Target: ComF family protein from Peptoniphilaceae (possibly one domain of it): MINLFKKECYFCDSKEIFEYGICKNCYDNLKGDILFSKKLEYVDDVIVAFEYNNFLRDKMLSYKFKDKTYLYKFFSEVLTEKLFKEKLSMKYKNITCVPMHKNALKKRGYNQSELIAKQVAKNTLLEFVAPVEKIADVPEQAGIKEFFGRIENIKGVFRFAGEKVESIIIVDDVITTGATVNEMARVLKENGIKKVAALVAATSQNL
Starting nanobody, numbered sequentially along the chain, as is the target: EVQLVESGGGLVQAGGSLRLSCVASGIYFSRTIYAWYRQPPGNERDWVATISHFFTADADSVKGRFTVSRDNAKNTLYLQMNSLEPEDTATYYCWDVSDYIWGQGTLVTVSS

The two are predicted to dock like this:
């Protein structure tokens, strides 16, 4: 009973919650108000919540966040707020996530972007859809190698396998060059989707 | 547990004003995202406005006419509706976005 209403900061043990389930001190270490600087040919709107700074990276990798289900609550609340602030529900009626290859999903047991996207869909009355699958088992990478090497390796890794919708928001947790989201958006648009946005928890676009 | 109760709906002539209230009971009101949605007769629910600690945002169709606000001491969310048009006729719902809790709705009818 008592623990049902106990609220502690997702990122530390503080009992003083400020916003998004975290305390003021943890909130102040997040770098918000980020504009994604790169143009993506197939993505009409790119919305990013935070810079992927050392603080956020450390929290995402720490022992306390091994259970990714709690992490999705934080990101879903943040992205829900960004979606409303940017008025995305005026332009988009469907939401999806960047899919995982089935082999990677077997190993990890869940897709964090899917958990986030489904919760954001519930929070905003958008319909969750999964019209794209990942058909190439390409290893995940971050940083410089992802920026320069992954662009060439990402073409053709997605296949359209769902119903056509008019508009869709792609959810992802971290974006660097935007190559993955742009390739997914290309597949969507070539299969009749007219408007594609990206709604992303964090970016490491500055390398 | 937690309930949201809307009030203040009714019949109003075009060009008129109305203020809707949404009273929250048994929840932590000051840090939660709240939204107003409306459901026109025979249609789906449409987003109207959202308020959080950091911002307010509203649909283009109500921009400049509707204002969302909150009184944390009274656990109450408000929607001030000015310059009402017949197209604003709908059942208006408040929604606790963070806790996924809807109110029961209050009907607004705008006559020509």
């Amino acid at each position: 009973m008592i623990n049902l209403f106990k609220k502690e900061c997702y990122f530390c043990d503080s009992k003083e919650i400020f916003e998004y389930g975290i305390c003021k001190n943890c909130y102040d270490n997040l770098k918000g108000d980020i504009l994604f600087s790169k143009k993506l040919e197939y993505v009409d709107d790119v919305i990013v919540a935070f810079e992927y700074n050392n603080f956020l990276r450390d929290k995402m990798l720490s022992y306390k966040f091994k259970d990714k289900t709690y992490l999705y609550k934080f990101f879903s609340e943040v992205l829900t707020e960004k979606l409303f602030k940017e008025k995305l529900s005026m332009k988009y009626k469907n939401i999806t996530c960047v899919p995982m290859h089935k082999n990677a999903l077997k190993k990890r047991g869940y897709n964090q972007s899917e958990l986030i996207a489904k919760q954001v869909a519930k929070n905003t009355l958008l319909e969750f859809v999964a019209p794209v699958e990942k058909i190439a088992d390409v290893p995940e990478q971050a940083g410089i190698k992802e920026f320069f090497g992954r662009i060439e390796n990402i073409k053709g890794v997605f296949r359209f396998a769902g119903e056509k919708v008019e508009s869709i928001i792609i959810v992802d947790d971290v974006i660097t060059t935007g190559a993955t989201v742009n390739e997914m958006a290309r597949v969507l648009k070539e299969n009749g989707i007219k408007k594609v946005a990206a709604l992303v928890a964090a970016t490491s676009q500055n390398l | 547990e937690v309930q949201l109760v809307e009030s203040g709906g009714g019949l109003v002539q075009a060009g008129g004003s109305l203020r809707l209230s949404c009273v929250a009971s048994g929840i932590y009101f000051s840090r939660t995202i709240y939204a107003w949605y409306r459901q026109p007769p025979g249609n789906e629910r449409d987003w109207v406005a959202t308020i959080s600690h950091f911002f307010t945002a509203d649909a283009d169709s109500v921009k400049g006419r509707f204002t969302v606000s909150r009184d944390n001491a009274k656990n109450t969310l408000y929607l001030q509706m000015n310059s009402l048009e017949p197209e604003d006729t709908a059942t208006y719902y408040c929604w606790d976005v963070s806790d996924y809790i809807w109110g029961q709705g209050t009907l607004v009818t705008v006559s020509s």

Every structure and every outcome described here is computed; none has been measured in an assay.

### Thr50 and Phe55

I'm tempted to drop the mutant with threonine 50 to glutamate and phenylalanine 55 to arginine from the panel. Both residues sit in CDR2, the nanobody's second binding loop. In the parent sequence, Thr50 packs against the target's Phe84, and Phe55 against its Glu81, Phe84 and Lys85. Would that mean missing a better binder?

Prediction: No, drop it; binding is expected to decline sharply. The model settles on no reliable placement, so the new contacts can't be read. A likely reason is that both mutations put charge where uncharged side chains met Phe84. The parent sequence stands.

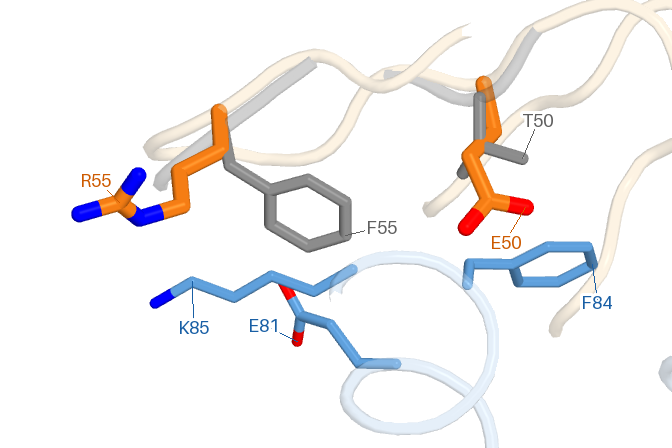
Threonine 50 to glutamate and phenylalanine 55 to arginine, laid onto the parent's pose, with target residues Glu81, Phe84 and Lys85; old side chains are gray, new ones orange and the target's residues blue. Only one of the repeated predictions is pictured each time, with dashes for its possible hydrogen bonds; only those that persist from model to model count as bonds in the text.

### Thr50, Phe55 and Ser98

Comment on whether threonine 50 to tyrosine, phenylalanine 55 to tyrosine and serine 98 to asparagine favour or disfavour binding to the target. Thr50 and Phe55 make the CDR2 contacts just described, while Ser98, in CDR3, hydrogen-bonds to the target's Glu77.

Prediction: Together they disfavour binding, by a wide margin. Tyr50 does gain a hydrogen bond to Glu81 and packs on Glu81 and Phe84, but Tyr55 keeps only Lys85 and Asn98 holds nothing steadily. The binder's Ile33, Phe54 and Val97 each lose a contact too. Perhaps the larger side chain at 50 crowds its neighbours. The parent sequence is kept.

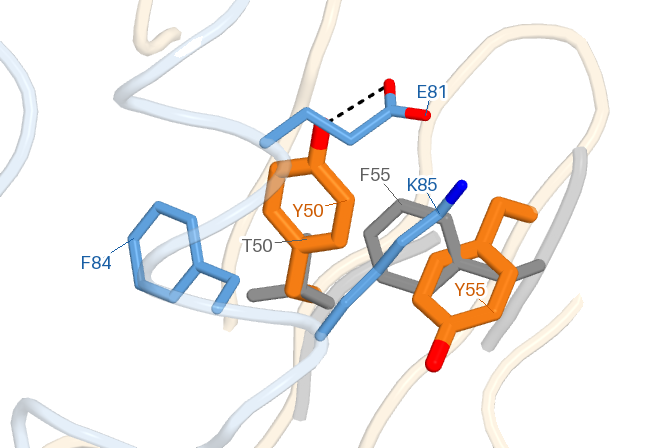
Phenylalanine 55 to tyrosine and threonine 50 to tyrosine, with target residues Glu81, Phe84 and Lys85.

### Phe54 and Trp95

Is the mutant with phenylalanine 54 to arginine and tryptophan 95 to tyrosine expected to be affinity-enhancing or affinity-reducing? Phe54, in CDR2, packs against the target's Glu19, Tyr20 and Tyr27. Trp95, in CDR3, packs on Leu125.

Prediction: Expected to be enhancing, so this mutant becomes the parent sequence. Arg54 forms salt bridges with Glu19 and Glu81 and a hydrogen bond to Tyr20. Tyr95 gives up Leu125 for hydrogen bonds to the backbone of Lys122 and Asn123. A positive side chain plausibly suits this acidic patch, though the two mutations aren't tested apart.

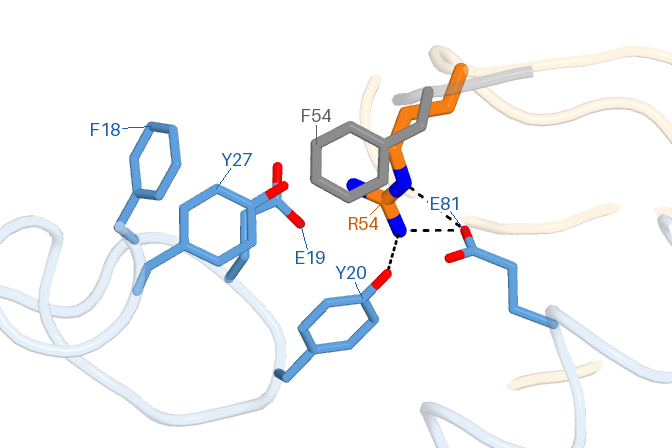
Phenylalanine 54 to arginine, with target residues Phe18, Glu19, Tyr20, Tyr27 and Glu81.

### Tyr28 and Asp99

Would tyrosine 28 to asparagine with aspartate 99 to phenylalanine hurt how this binder sticks to the target? Tyr28, in CDR1, packs on the target's Asn3; Asp99, in CDR3, is only marginally in touch with Ile2.

Prediction: No, likely no real effect. Neither Asn28 nor Phe99 finds a steady partner on the target in this model. Since the old residues contributed little contact, there was probably little to lose. The parent sequence is unchanged.

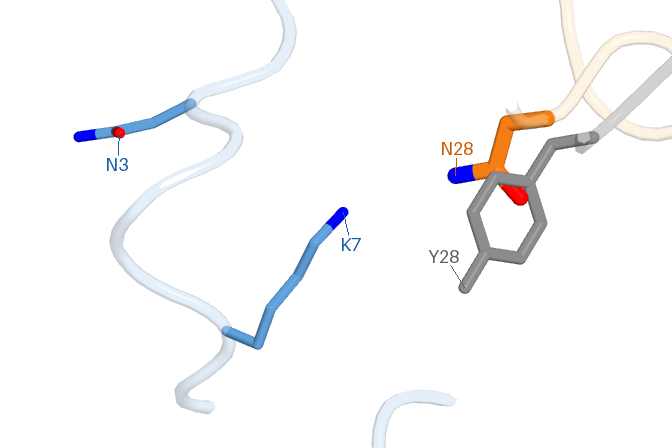
Tyrosine 28 to asparagine, with target residues Asn3 and Lys7.

### Ser52, Ala59 and Asp99

I'm tempted to drop the mutant with serine 52 to glutamine, alanine 59 to valine and aspartate 99 to tyrosine. In CDR2, Ser52 grazes the target's Glu81 and Ala59 packs on Met90; in CDR3, Asp99 has its marginal touch on Ile2. Would that mean missing a better binder?

Prediction: No, drop it; binding is expected to fall far below the parent sequence, which stays. No trustworthy pose emerges, so there are no new contacts to interpret. The modest old contacts don't explain so large a drop, nor show which mutation causes it.

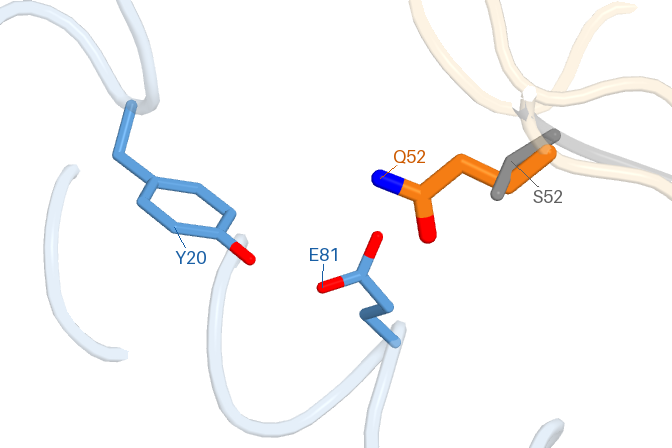
Serine 52 to glutamine, laid onto the parent's pose, with target residues Tyr20 and Glu81.

### Phe55, Tyr95 and Asp99

Comment on whether phenylalanine 55 to tryptophan, tyrosine 95 to tryptophan and aspartate 99 to phenylalanine favour or disfavour binding. Phe55 packs on the target's Glu81, Phe84 and Lys85, Tyr95 hydrogen-bonds to the backbone of Lys122 and Asn123, and Asp99 does almost nothing.

Prediction: Together they favour binding, and all three carry forward into a new parent sequence. Trp55 keeps every contact of Phe55 and adds a hydrogen bond to Glu81. Trp95 packs on Asn123 and Leu125, while Phe99 now packs on Met1, Leu4 and Phe5. Larger aromatic surface against greasy target residues is a plausible reason, but the credit is shared.

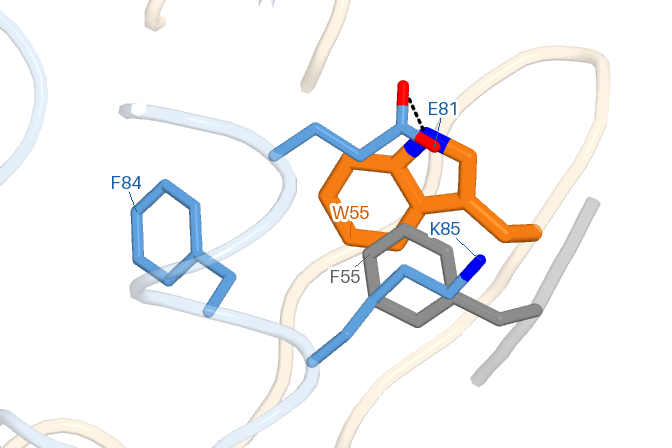
Phenylalanine 55 to tryptophan, with target residues Glu81, Phe84 and Lys85.

### His53 and Ser98

Is the mutant with histidine 53 to arginine and serine 98 to phenylalanine expected to be affinity-enhancing or affinity-reducing? His53, in CDR2, hydrogen-bonds to the target's Glu19. Ser98 now packs on Met1 and hydrogen-bonds to its backbone.

Prediction: Expected to be neither. Arg53 makes a salt bridge with Glu19 and a hydrogen bond to the backbone of Phe18, a bond that the binder's Arg31 gives up as it turns to Glu77. Phe98 leaves Met1 and packs on Phe5, Glu77, Thr80 and Asn123. Gains and losses seem to cancel, and the parent sequence remains.

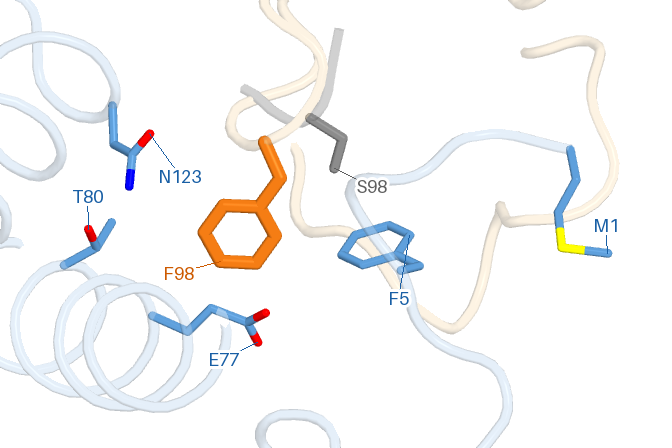
Serine 98 to phenylalanine, with target residues Met1, Phe5, Glu77, Thr80 and Asn123.

### Asp58 and Ala59

Would aspartate 58 to glutamine with alanine 59 to tyrosine hurt how this binder sticks to the target? At the end of CDR2, Asp58 forms a salt bridge with the target's Lys87 and also a hydrogen bond to it through its own backbone. Ala59 packs on Met90.

Prediction: Yes, it's predicted to hurt, so the parent sequence holds. Gln58 keeps the backbone hydrogen bond but, being neutral, loses the salt bridge. Tyr59 still packs on Met90, while Ala57 lets go of Phe84. The lost charge pair may matter, but the added bulk at 59 is equally suspect.

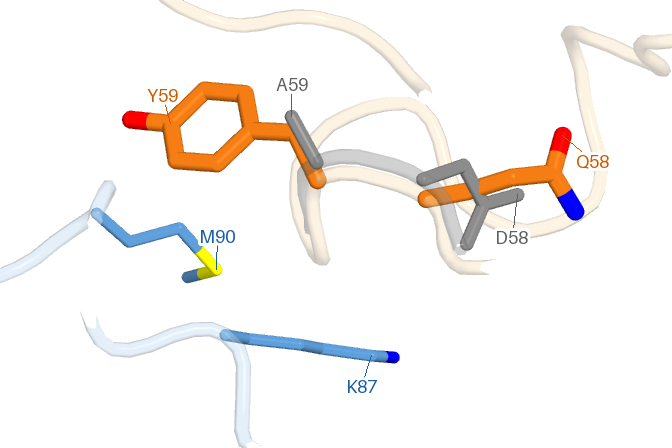
Aspartate 58 to glutamine and alanine 59 to tyrosine, with target residues Lys87 and Met90.

### Tyr28, Arg31 and Ala57

I'm tempted to drop the mutant with tyrosine 28 to phenylalanine, arginine 31 to threonine and alanine 57 to threonine. In CDR1, Tyr28 packs on the target's Phe5 and Arg31 hydrogen-bonds to the backbone of Phe18; in CDR2, Ala57 packs on Phe84. Would that mean missing a better binder?

Prediction: No, drop it; a large decline is expected, and the parent sequence stays. Phe28 and Thr31 have no steady contact, and Phe99 loses Leu4 and Phe5. Thr57 actually adds Lys85 to its contact with Phe84. Threonine is probably too short to replace the arginine at 31, though the mutations aren't separated.

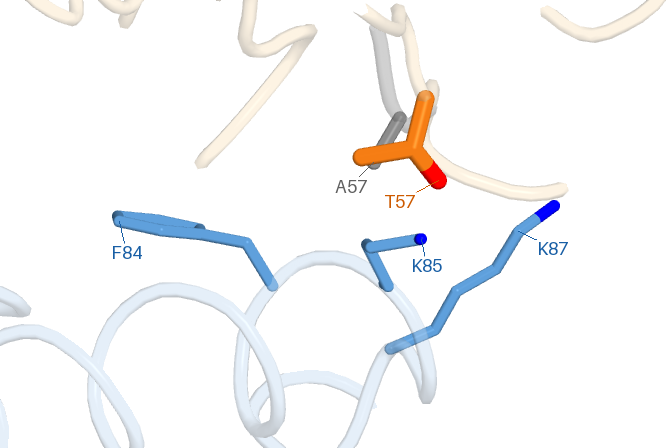
Alanine 57 to threonine, with target residues Phe84, Lys85 and Lys87.

### His53 and Ser98 again

Comment on whether histidine 53 to tyrosine and serine 98 to valine favour or disfavour binding. His53 hydrogen-bonds to the target's Glu19, and Ser98 packs on Met1 and hydrogen-bonds to its backbone.

Prediction: Together they strongly disfavour it, leaving the parent sequence in place. Tyr53 packs on Glu19 and Tyr20 and hydrogen-bonds to Glu77 and the backbone of Tyr20. Yet Arg54 loses its hydrogen bond to Tyr20 and its salt bridge with Glu81, and Val98 has only a trace of contact with Glu77. Valine's side chain can't hydrogen-bond as serine's does, which may add to the damage.

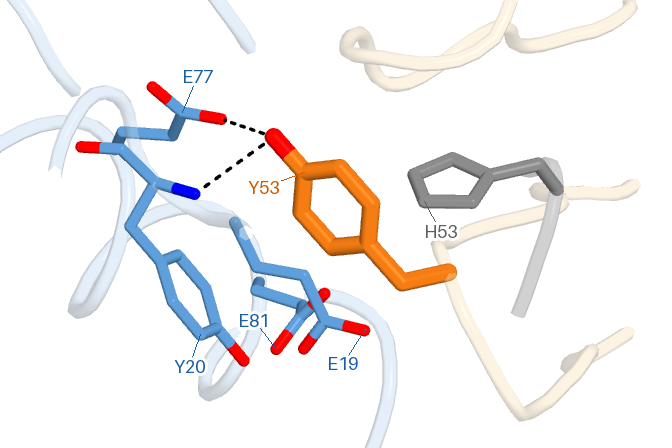
Histidine 53 to tyrosine, with target residues Glu19, Tyr20, Glu77 and Glu81.

### Thr50 and Phe99

Is the mutant with threonine 50 to glycine and phenylalanine 99 to leucine expected to be affinity-enhancing or affinity-reducing? Thr50 packs on the target's Phe84, and Phe99 on Met1, Leu4 and Phe5.

Prediction: Expected to be strongly reducing; the parent sequence is retained. Gly50, with no side chain to offer, loses Phe84, and Leu99 reaches only Leu4. Ile33 and Val97 pick up Phe84, which evidently doesn't compensate in the model. Less side-chain surface at both positions is a likely cause.

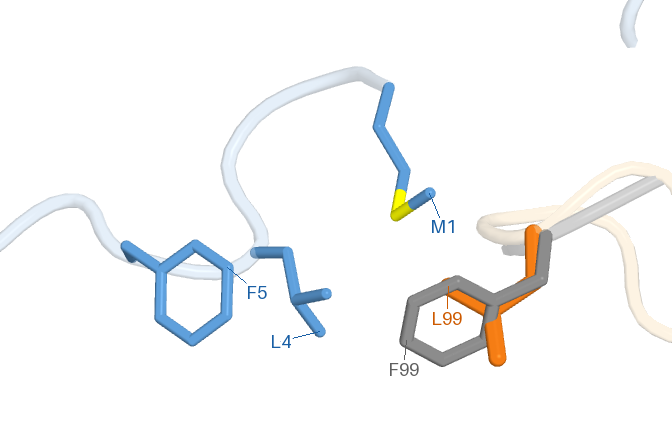
Phenylalanine 99 to leucine, with target residues Met1, Leu4 and Phe5.

### Tyr28 and Asp58

Would tyrosine 28 to aspartate with aspartate 58 to glutamate hurt how this binder sticks to the target? Tyr28 packs on the target's Phe5, and Asp58 holds Lys87 by its salt bridge and backbone hydrogen bond.

Prediction: No, likely no real effect, and the parent sequence continues. Asp28 makes no steady contact. Glu58 keeps the backbone hydrogen bond but, despite its equal charge, isn't modelled in a salt bridge. The surviving backbone bond may be part of why so little changes.

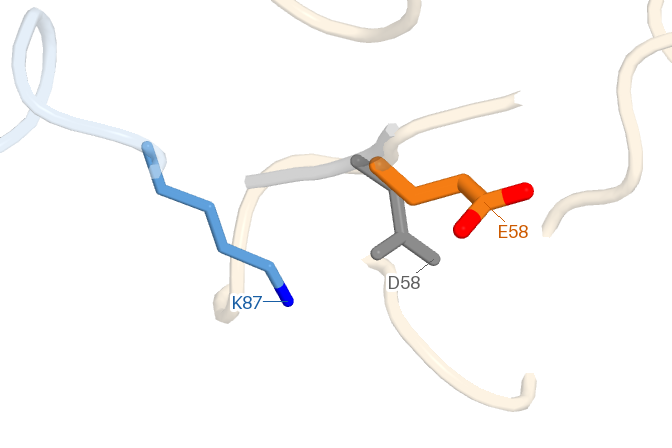
Aspartate 58 to glutamate, with target residue Lys87.

### Thr50 and Trp55

I'm tempted to drop the mutant with threonine 50 to serine and tryptophan 55 to tyrosine. Thr50 packs on the target's Phe84; Trp55 packs on Glu81, Phe84 and Lys85 and hydrogen-bonds to Glu81. Would that mean missing a better binder?

Prediction: No, drop it; binding is expected to be far weaker than the parent sequence, which stands. The whole pose shifts. Ser50 keeps Phe84, but Tyr55 loses it along with the hydrogen bond to Glu81, and Arg54 loses Glu19. Tyrosine's smaller aromatic surface may anchor this spot less well.

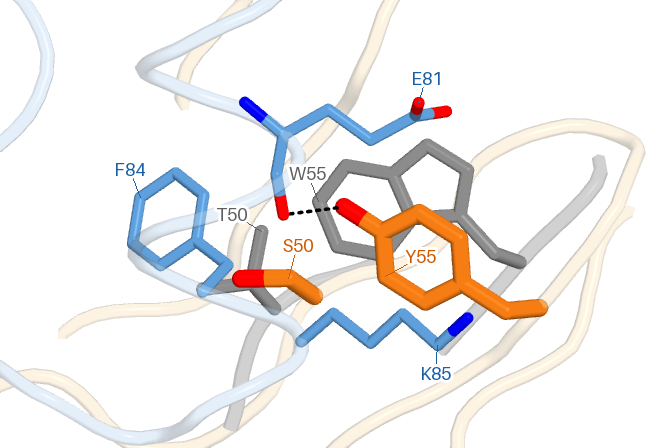
Tryptophan 55 to tyrosine and threonine 50 to serine, with target residues Glu81, Phe84 and Lys85.

### Arg31, Asp58 and Ser98

Comment on whether arginine 31 to leucine, aspartate 58 to serine and serine 98 to aspartate favour or disfavour binding. Arg31 hydrogen-bonds to the backbone of the target's Phe18, Asp58 pairs with Lys87, and Ser98 hydrogen-bonds to the backbone of Met1.

Prediction: Together they disfavour it heavily, so the parent sequence is kept. Leu31 packs on Leu4 instead, Ser58 retains only the backbone hydrogen bond to Lys87, and Asp98 still packs on Met1 but without the hydrogen bond. Three polar links are lost at once, a reasonable but unseparated explanation.

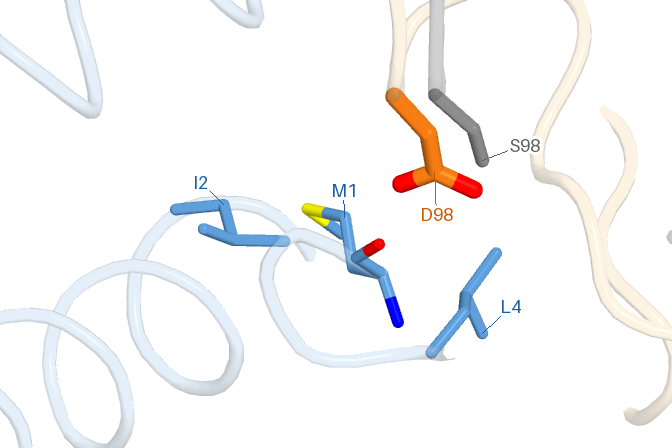
Serine 98 to aspartate, with target residues Met1, Ile2 and Leu4.

### Asp58 and Tyr100

Is the mutant with aspartate 58 to leucine and tyrosine 100 to tryptophan expected to be affinity-enhancing or affinity-reducing? Asp58 has its salt bridge and backbone hydrogen bond to the target's Lys87. Tyr100, in CDR3, hydrogen-bonds to Gln119 and Asn123 and packs on Lys122 and Asn123.

Prediction: Expected to be neither; the parent sequence remains. Leu58 keeps the backbone hydrogen bond alone. Trp100 packs on Ile2 and Lys122 and keeps its hydrogen bond to Asn123, losing the one to Gln119. One large aromatic replacing another may preserve most of what matters at 100.

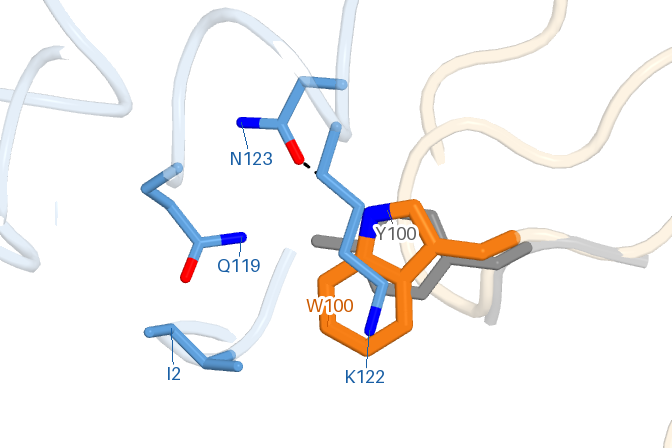
Tyrosine 100 to tryptophan, with target residues Ile2, Gln119, Lys122 and Asn123.

### Trp55 and Ser98

Would tryptophan 55 to asparagine with serine 98 to arginine hurt how this binder sticks to the target? Trp55 packs on the target's Glu81, Phe84 and Lys85 and hydrogen-bonds to Glu81; Ser98 holds Met1.

Prediction: Yes, it's predicted to hurt badly, and the parent sequence is unchanged. The pose shifts. Asn55 keeps the hydrogen bond to Glu81 but none of the packing. Arg98 gains a salt bridge with Glu77 and packs on Phe5, while Trp95 loses Leu125. The missing aromatic surface at 55 is a likely contributor.

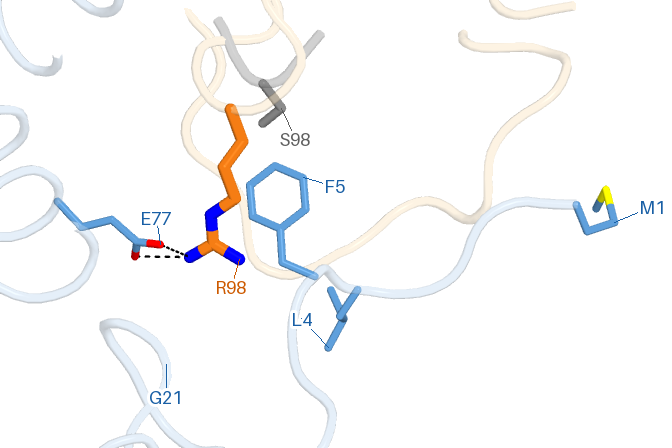
Serine 98 to arginine, with target residues Met1, Leu4, Phe5, Gly21 and Glu77.

### Arg54, Ala59 and Tyr100

I'm tempted to drop the mutant with arginine 54 to tryptophan, alanine 59 to valine and tyrosine 100 to tryptophan. Arg54 forms salt bridges with the target's Glu19 and Glu81 and a hydrogen bond to Tyr20, Ala59 packs on Met90, and Tyr100 hydrogen-bonds to Gln119 and Asn123. Would that mean missing a better binder?

Prediction: No, drop it; binding is expected to decline greatly. Trp54 packs on Phe18 and Glu19 and hydrogen-bonds to Glu19, but can't form salt bridges. Val59 still packs on Met90, and Trp100 keeps Asn123. The lost positive charge at 54 is a plausible cause, though not an isolated one.

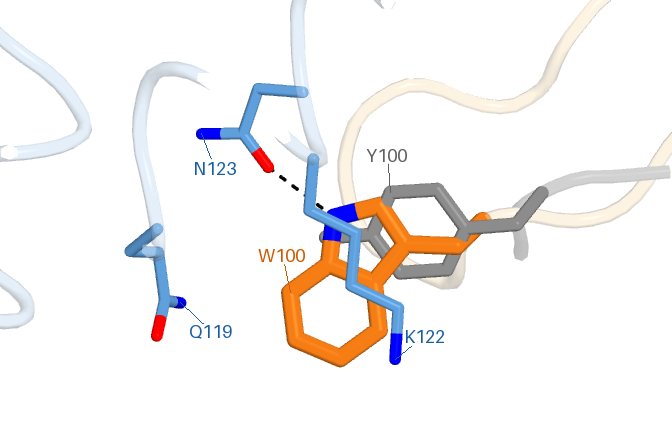
Tyrosine 100 to tryptophan, with target residues Gln119, Lys122 and Asn123.

### The best design

The last parent sequence is the overall best, predicted to be far better than the start. It differs by phenylalanine 54 to arginine, phenylalanine 55 to tryptophan and aspartate 99 to phenylalanine; position 95 is tryptophan again.

Final nanobody: EVQLVESGGGLVQAGGSLRLSCVASGIYFSRTIYAWYRQPPGNERDWVATISHRWTADADSVKGRFTVSRDNAKNTLYLQMNSLEPEDTATYYCWDVSFYIWGQGTLVTVSS

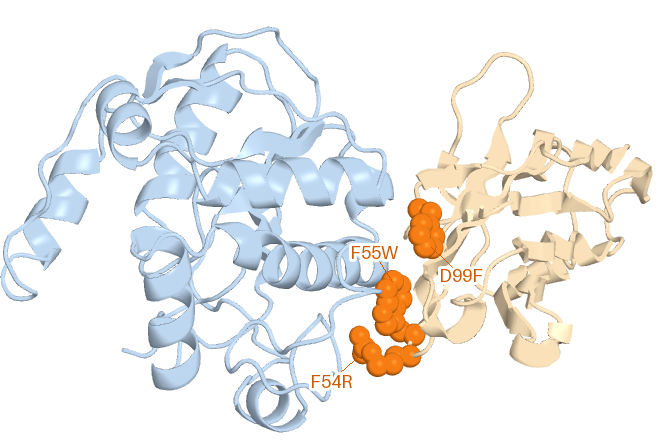
The whole final complex, with the target pale blue, the binder pale orange and the side chains that differ from the start as orange spheres.

### What does this target want from a binder?

The predictions favour a positive side chain at 54, facing the target's Glu19 and Glu81, and a large aromatic at 55, over Phe84 and Lys85. Tryptophan looks best at 55; arginine, asparagine and tyrosine there all appear in mutants that fare far worse. Phenylalanine at 99 suits the greasy patch of Met1, Leu4 and Phe5 in the final setting, although it shows no benefit when first tried. Aromatics also serve at 95 and 100, near Asn123.

Threonine 50 is best left alone: larger, smaller and charged replacements all sit in much poorer mutants, always with other mutations. Arginine 31 and alanine 59 also look worth keeping, with the same caution. Serine 98 tolerates phenylalanine in one pairing, but no replacement improves on it.

Other positions are more forgiving. Residue 28 accepts asparagine or aspartate in mutants that hold level. At 58, glutamate and leucine do too, so the salt bridge with Lys87 seems helpful at most, not essential. What to avoid, above all, is trading away aromatic surface at 55 or positive charge at 54 for a few new contacts elsewhere.